# Fitting a helical minibinder to a DinB family protein

A surface that mixes hydrocarbon, aromatic rings and polar groups poses a chemical problem: a binder must cover the oily parts without crowding them or stranding polar atoms away from water. The target here, a DinB family protein from Bacteroidota, presents such a surface across its helices and neighbouring strands and loops. All structures are computed, and the effect of each edit is judged from those predictions rather than measured.

Target sequence: MTKNHFLSLYQYNTWANNTILNHLKQLPEGIIRSQVKSVFPSIFDTLMHVYIIDQGWYSVLTKAYRSDDYQTIKTTVDRLVSEVKDLELGDFTKKQQNLAINLETFIAGNDMGYMDTFSGVQMTYGDVVTHMVNHGTYHRGNVTAMLHQLGEKGVPTDYGVYLYYTSRQ

Starting design, an 80-residue minibinder: MDFDAAFDAVMNARSEEQFLSRLLEIVHEALKAMGKPEEGLATVLALLSMDPEEMERQLAELVEAGKRGRRRRARRTGES

The predicted pose of the binder on its target:
């Protein structure tokens, strides 16, 4: 069988992000930027953190930057932050969905067993994809905890929930 | 760079923008001092992927390694 496990795993991550973003759109205005006592000061800061890191990994995977070009990296990160920090949630969602398309395209078009050295650490492309999904899952848990602090409900984004829904198609 | 002051500035950042800018700079300077400037991007990405307590510990270790690397370079060049 030619099933791409890493593509399926990242498609889960896309579904989970869309699920939580759609939930957030239904909440009272200002909730996503309200201050909380957590690892990040707001839900939106948490979403932006994950987005910027995933953009960074996409750049590493596609070899868009040399790892020793600090000035280009800094300029790119500053630009990414400036592009998203003040976005309304709908426009942020579009940015997130574009990134998801790019990552799914990369995963579908490349050998996930390819091993490279990233900053002195040997990792496969599959390792990086697995990390991005785990990291995204970790912070969606943080967003759920923040929602609870703010008196709001979370939404199920467990991998098992995703499998349940996709198995009934 | 005063590594201890830069470390405190990272930990006391008041926005994601400040945090990322300060983190990029301190990681770059520490790795440069260690003779490993090419490790910058992946090191930043690894640190950003940790929970805050682990990131703080790992950044503190990187800072100490940078201080050691600066001392080694200063001895080789006769600088203090």
């Amino acid at each position: 069988m030619t099933k791409n496990h890493f593509l399926s795993l990242y498609q889960y991550n896309t579904w989970a992000n869309n699920t939580i973003l759609n939930h957030l759109k239904q909440l009272p205005e200002g909730i996503i930027r309200s201050q909380v006592k957590s690892v990040f000061p707001s839900i939106f800061d948490t979403l932006m953190h994950v987005y910027i890191i995933d953009q960074g990994w996409y750049s590493v995977l596609t070899k868009a930057y040399r790892s020793d070009d600090y000035q280009t990296i800094k300029t790119t990160v500053d630009r990414l932050v400036s592009e998203v920090k003040d976005l309304e949630l709908g426009d942020f969602t579009k940015k997130q969905q574009n990134l998801a398309i790019n990552l799914e395209t990369f995963i579908a078009g490349n050998d996930m067993g390819y091993m490279d050295t990233f900053s002195g650490v040997q990792m496969t492309y599959g390792d990086v994809v697995t990390h991005m999904v785990n990291h995204g899952t970790y912070h969606r848990g943080n967003v759920t905890a923040m929602l609870h602090q703010l008196g709001e409900k979370g939404v199920p984004t467990d991998y098992g929930v995703y499998l349940y829904y996709t198995s009934r198609q | 760079m005063d590594f201890d002051a830069a470390f405190d500035a990272v930990m006391n950042a008041r926005s994601e923008e400040q945090f990322l800018s300060r983190l990029l700079e301190i990681v770059h300077e520490a790795l440069k001092a260690m003779g490993k400037p090419e490790e910058g991007l992946a090191t930043v990405l690894a640190l950003l992927s940790m929970d805050p307590e682990e990131m703080e510990r790992q950044l503190a270790e990187l800072v100490e390694a940078g201080k050691r690397g600066r001392r080694r370079r200063a001895r080789r060049t006769g600088e203090s």

The binder meets the target mainly through helices 2 and 3 and the loop between them. Each variant is made from the running best, initially the starting design, and compared with it. Edits always refer to binder residues.

## 1. Glu38Asp + Glu39Gly

In the binder's loop, Glu38 makes a backbone hydrogen bond to target Ser67, and Glu39 rests against target Ser119. With both shortened, the modelled interaction is about the same, and neither edit is kept. Asp38 only grazes target Asp68, while the Gly39 backbone hydrogen-bonds to target Asp68 and Ser119. The new contacts may simply offset the old.

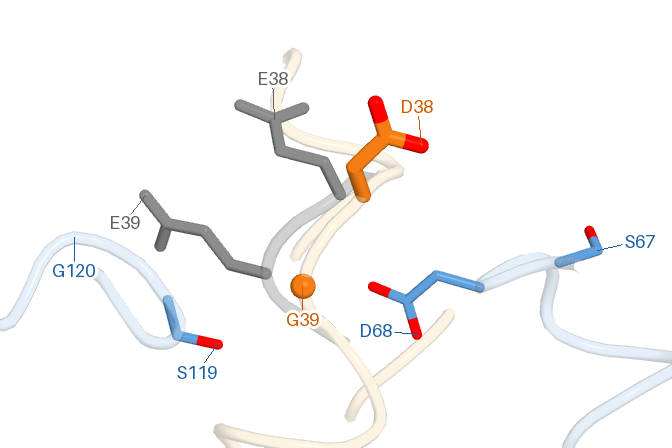
Glu38Asp + Glu39Gly, with old side chains in gray, new ones in orange, and target Ser67, Asp68, Ser119 and Gly120 in blue. Only one of the repeated predictions is pictured each time, with dashes for its possible hydrogen bonds; the description keeps to bonds found in a majority of the models.

## 2. Glu39Thr + Ala42Thr

Binder Glu39 touches target Ser119, and Ala42, on helix 3, lies against target Phe118 and Ser119. The pair of threonines is predicted to strengthen binding, and this variant becomes the running best.

Thr39 hydrogen-bonds to the backbone of target Ser67 and contacts Asp68, Asp69 and Ile73. Thr42 adds packing against target Val60 and hydrogen bonds to Ser119. Threonine's methyl and hydroxyl groups plausibly suit this partly polar edge, though neither edit can be credited alone.

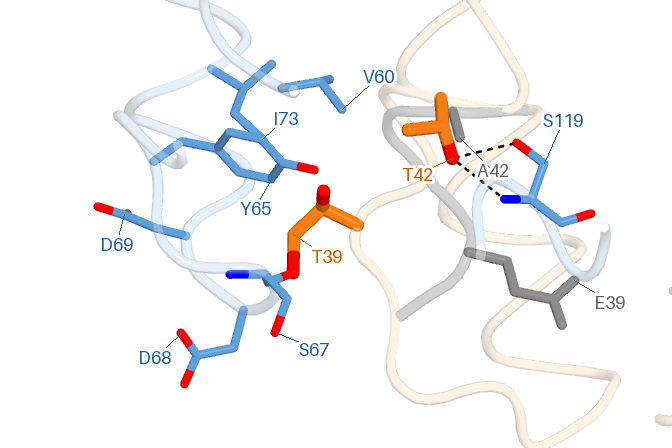
Glu39Thr + Ala42Thr near target Val60, Ser67, Asp68, Ile73 and Ser119, with the old binder laid onto the new pose.

## 3. Leu45Asn

Binder Leu45, on helix 3, nestles against target Ile53, Gly56 and Trp57. With asparagine there, the modelled interaction gets much weaker, and leucine stays. The variant cannot be placed reliably on the target, so its contacts are unknown. A polar amide is probably a poor substitute for hydrocarbon on this nonpolar patch.

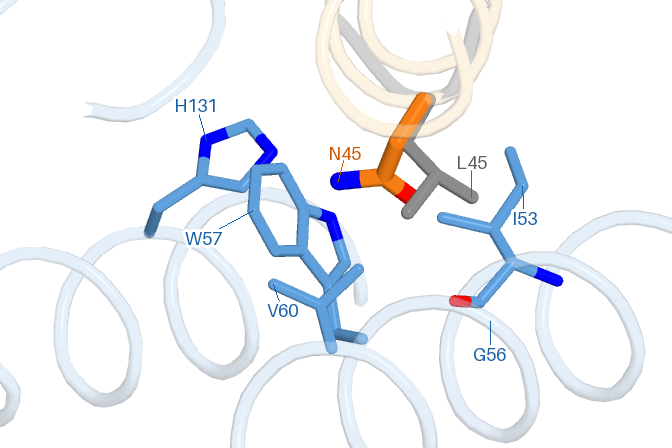
Leu45Asn laid onto the earlier design's pose, beside target Ile53, Gly56, Trp57, Val60 and His131.

## 4. Leu20Trp + Thr42Leu

On binder helix 2, Leu20 contacts target Ile52 and Val77; on helix 3, Thr42 touches target Val60 and Phe118 and hydrogen-bonds to Ser119. Enlarging both is predicted to weaken binding greatly, and the edits are dropped. No trustworthy arrangement of the complex emerges. Crowding at either position, or loss of the threonine hydroxyl, could be responsible.

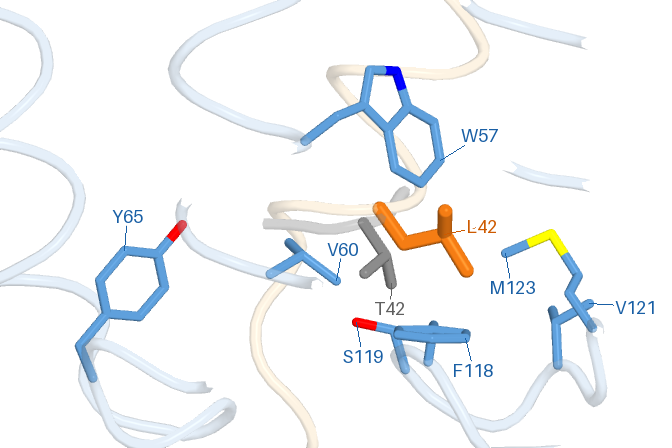
Thr42Leu with target Trp57, Val60, Tyr65, Phe118 and Ser119.

## 5. Glu25Asp

Glu25, on binder helix 2, makes only glancing contact with target Tyr70. The modelled interaction gets stronger with aspartate, which is carried forward. Asp25 hydrogen-bonds to target Tyr70 and lies against Lys74, forming a salt bridge with it. Since the charge is unchanged, the likely gain is geometric: a side chain shorter by one methylene holds its carboxylate nearer these partners.

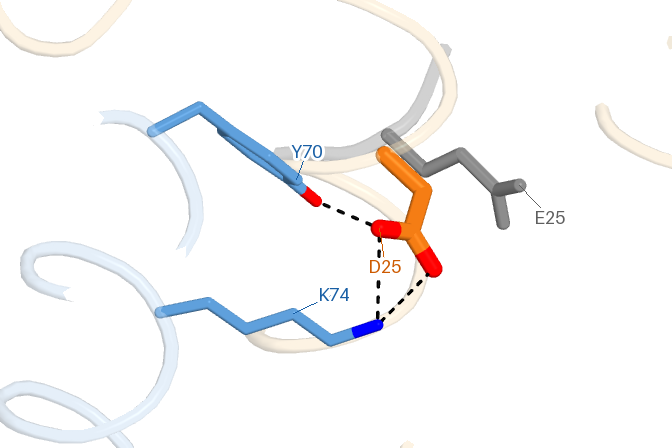
Glu25Asp beside target Tyr70 and Lys74.

## 6. Glu17Ser + Thr42Met

Binder Glu17, on helix 2, lies along target Val81 and Lys85, while Thr42 spans target Val60, Phe118 and Ser119. Together these edits are predicted to weaken binding, so the running best stands.

Ser17 trades the glutamate's packing for a hydrogen bond to target Asp78. Met42 reaches target Trp57 but gives up Val60 and the hydrogen bonds to Ser119. Either set of losses might outweigh the gains, which include a contact between binder Leu24 and target Ile73.

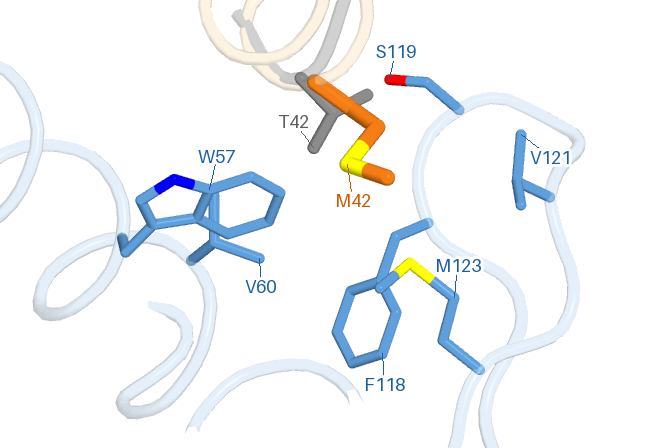
Thr42Met among target Trp57, Val60, Phe118, Ser119, Val121 and Met123.

## 7. Glu17Tyr + Leu41Ile

Binder Glu17 touches target Val81 and Lys85, and Leu41, on helix 3, sits among target Val60, Tyr65 and Ile73. The modelled interaction gets weaker, and neither edit is retained. Ile41 keeps the same neighbours, whereas Tyr17 shifts to target Asp78, touching and hydrogen-bonding to it. Both replacements of Glu17 thus abandon its partners, a possible shared cost, although isoleucine's different branching may also matter.

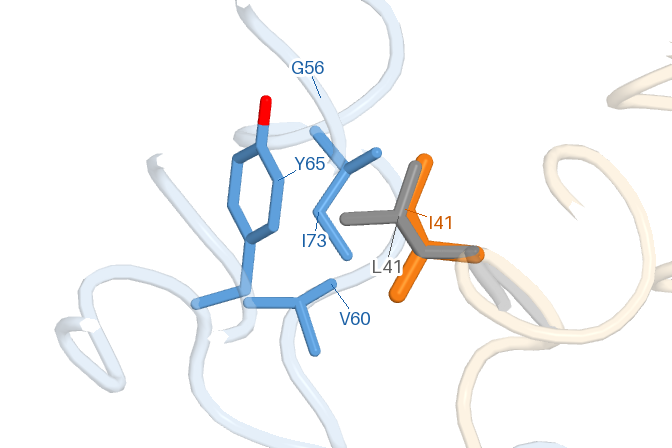
Leu41Ile with target Gly56, Val60, Tyr65 and Ile73.

## 8. Ala46Met

Ala46, on binder helix 3, scarcely reaches target Ser119. Methionine is predicted to strengthen binding and joins the running best. It settles against target Trp57, Phe118 and Ser119, although binder Thr43 loses a backbone hydrogen bond to that serine. The flexible, sulfur-containing chain probably covers aromatic surface that alanine leaves exposed.

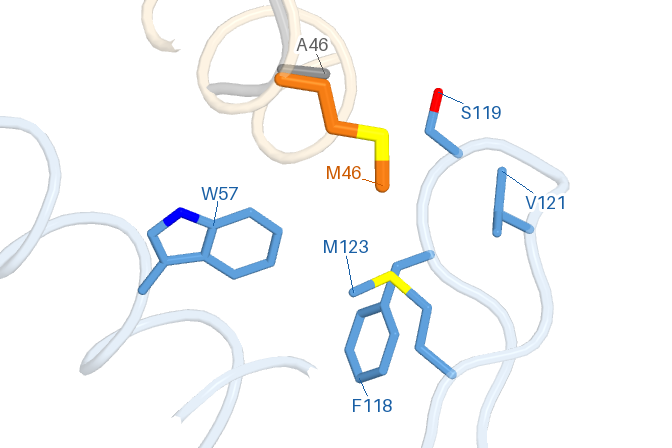
Ala46Met beside target Trp57, Phe118, Ser119, Val121 and Met123.

## 9. Leu48Ala

Binder Leu48, on helix 3, contacts target Ile53 and makes a backbone hydrogen bond to target His49. When it is trimmed to alanine, the modelled interaction gets stronger, and the edit is kept.

Ala48 preserves the backbone bond, and binder Glu16 now touches and hydrogen-bonds to target His49. In this model, position 48 loses target Ile53, and binder Met46 loses target Phe118 and Ser119. A smaller side chain may let the binder settle better around the histidine, though the contacts give a mixed picture.

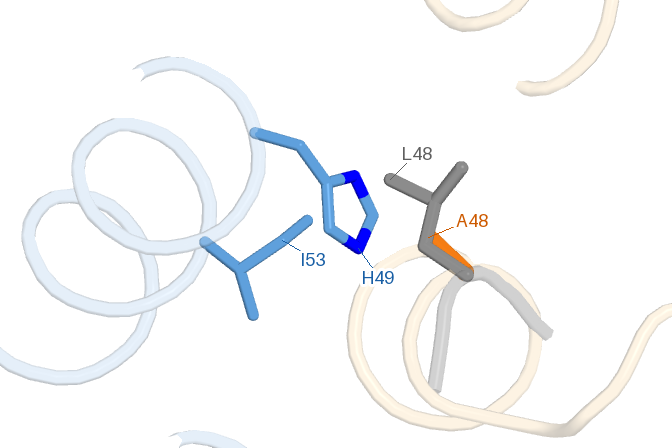
Leu48Ala next to target His49 and Ile53.

## 10. Ser21Asp + Ala48Thr

Ser21, on binder helix 2, hydrogen-bonds to target Lys74, and the Ala48 backbone bonds to target His49. This variant is predicted to weaken binding and is set aside. Asp21 forms a salt bridge with target Lys74 but also approaches the negatively charged Asp78, while Thr48 adds contact with target Ile53. Charge repulsion, renewed bulk at position 48, or both could explain the result.

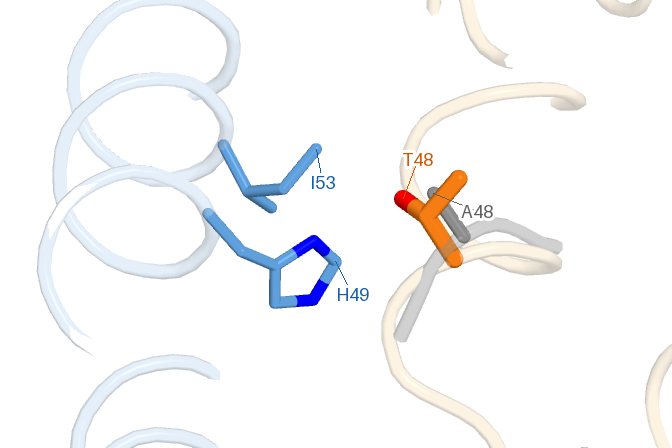
Ala48Thr next to target His49 and Ile53.

## 11. Leu45Val + Ala48Glu

Binder Leu45 covers target Ile53, Gly56 and Trp57, about a helical turn from the backbone bond between Ala48 and target His49. Here the modelled interaction gets much weaker, leaving the running best unchanged.

Val45 no longer reaches target Ile53. Glu48 touches that residue and adds a hydrogen bond to target His49. Other contacts appear elsewhere, but binder Glu17 loses a salt bridge to target Lys85. Poorer filling at position 45 is a plausible cause, as is the cost of partly burying a carboxylate.

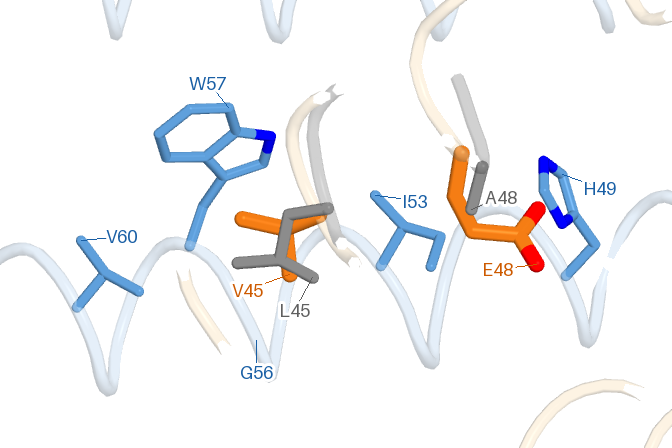
Leu45Val + Ala48Glu with target His49, Ile53, Gly56, Trp57 and Val60.

## 12. Leu45Gln

This edit changes only binder Leu45, the partner of target Ile53, Gly56 and Trp57. Glutamine is predicted to weaken binding sharply and is not kept. It still touches target Gly56 and Trp57 but misses Ile53. Because glutamine has ample length, the result suggests that the patch needs nonpolar character and a suitable shape as well as reach.

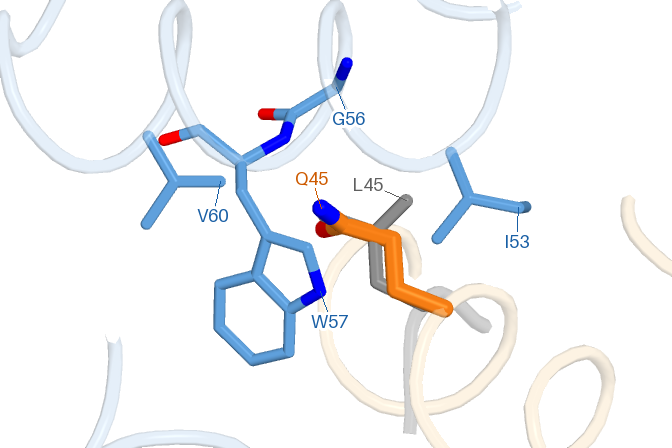
Leu45Gln against target Ile53, Gly56, Trp57 and Val60.

## 13. Thr39Glu + Pro52Phe

In the running best, loop residue Thr39 now only brushes target Asp68 and Ile73, and Pro52, on binder helix 4, touches target Val39. The modelled interaction gets stronger, and both edits are carried forward.

Glu39, the starting residue restored, rests on target Ser119 and makes a backbone hydrogen bond to it. Phe52 has no consistent target partner. Binder Leu20, Asp25 and Glu38 gain packing against target Ile52, Lys74 and Ser67, respectively. The binder may be seated better overall, but the contributions of the edits cannot be separated.

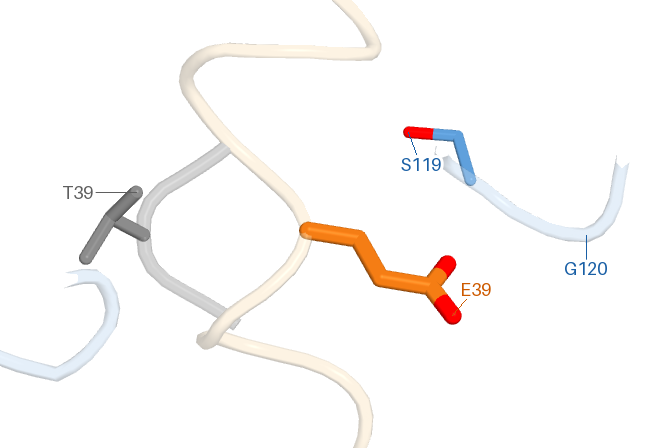
Thr39Glu near target Ser119 and Gly120, with the old binder laid onto the new pose.

## 14. Asp25Glu + Phe52Tyr

Binder Asp25 engages target Tyr70 and Lys74, whereas Phe52 lacks a stable contact. The combination is predicted to weaken binding and is discarded. Tyr52 reaches target Val39 and binder Leu24 gains packing, but Glu25 merely skims target Tyr70, and both it and binder Ser21 lose their bonds to target Lys74. Given variant 5, the longer acid is the likelier cause, though tyrosine may contribute.

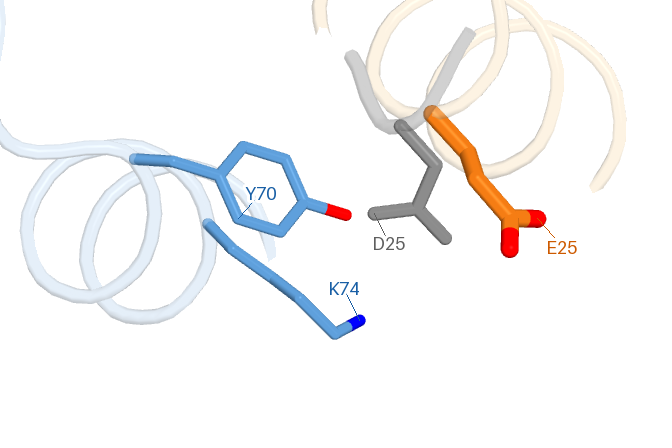
Asp25Glu beside target Tyr70 and Lys74.

## 15. Leu45Ile

Binder Leu45, lying on target Ile53, Gly56 and Trp57, is exchanged for its isomer. The modelled interaction gets weaker, so leucine remains. Ile45 keeps target Gly56 and Trp57 but loses Ile53; binder Glu39 also leaves target Ser119, and Asp25 loses packing against target Lys74. The penalty is smaller than with either amide, suggesting that hydrophobicity helps but that branching next to the backbone fits less well.

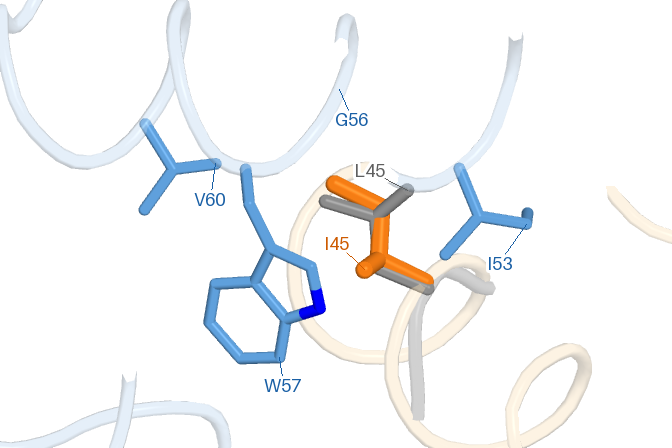
Leu45Ile against target Ile53, Gly56, Trp57 and Val60.

## The best design and what the target wants

Variant 13 is the overall best, with a modelled interaction much stronger than that of the start. It differs from the start by Glu25Asp + Ala42Thr + Ala46Met + Leu48Ala + Pro52Phe.

Final sequence: MDFDAAFDAVMNARSEEQFLSRLLDIVHEALKAMGKPEEGLTTVLMLASMDFEEMERQLAELVEAGKRGRRRRARRTGES

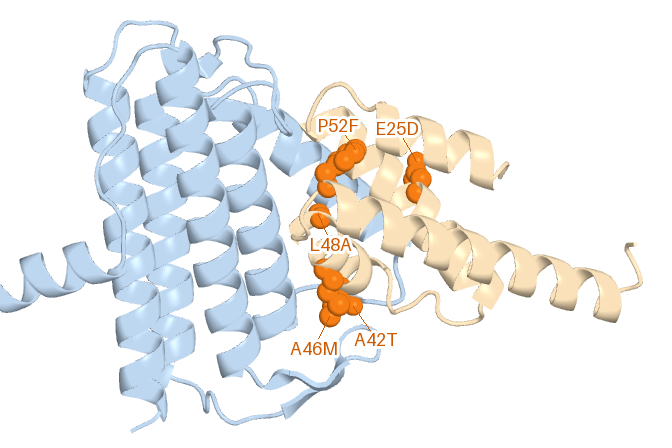
The whole final complex, with the target in pale blue, the binder in pale orange, and side chains that differ from the start as orange spheres.

The predictions favor a nonpolar centre on binder helix 3. Leu45 covers target Ile53, Gly56 and Trp57, flanked by Leu41 on target Val60, Tyr65 and Ile73, and by Met46, which in the final model contacts target Trp57, Phe118, Ser119 and Val121. Position 48 does best small, and its alanine reaches target Ile53 in that model. Threonine at 42 combines packing with hydrogen bonding to target Ser119, though every edit there comes paired with another.

On binder helix 2, the predictions favor well-placed polar groups, most clearly a short acid at 25 for target Tyr70 and Lys74. Glu16 by target His49, Glu17 by target Val81 and Lys85, and Ser21 by target Lys74 have less direct support, as do Glu39 and Phe52 elsewhere in the binder. The predictions argue against polar or beta-branched residues at 45 and, more tentatively, against extra bulk at 20, 42 or 48 and an acid at 21, close to target Asp78.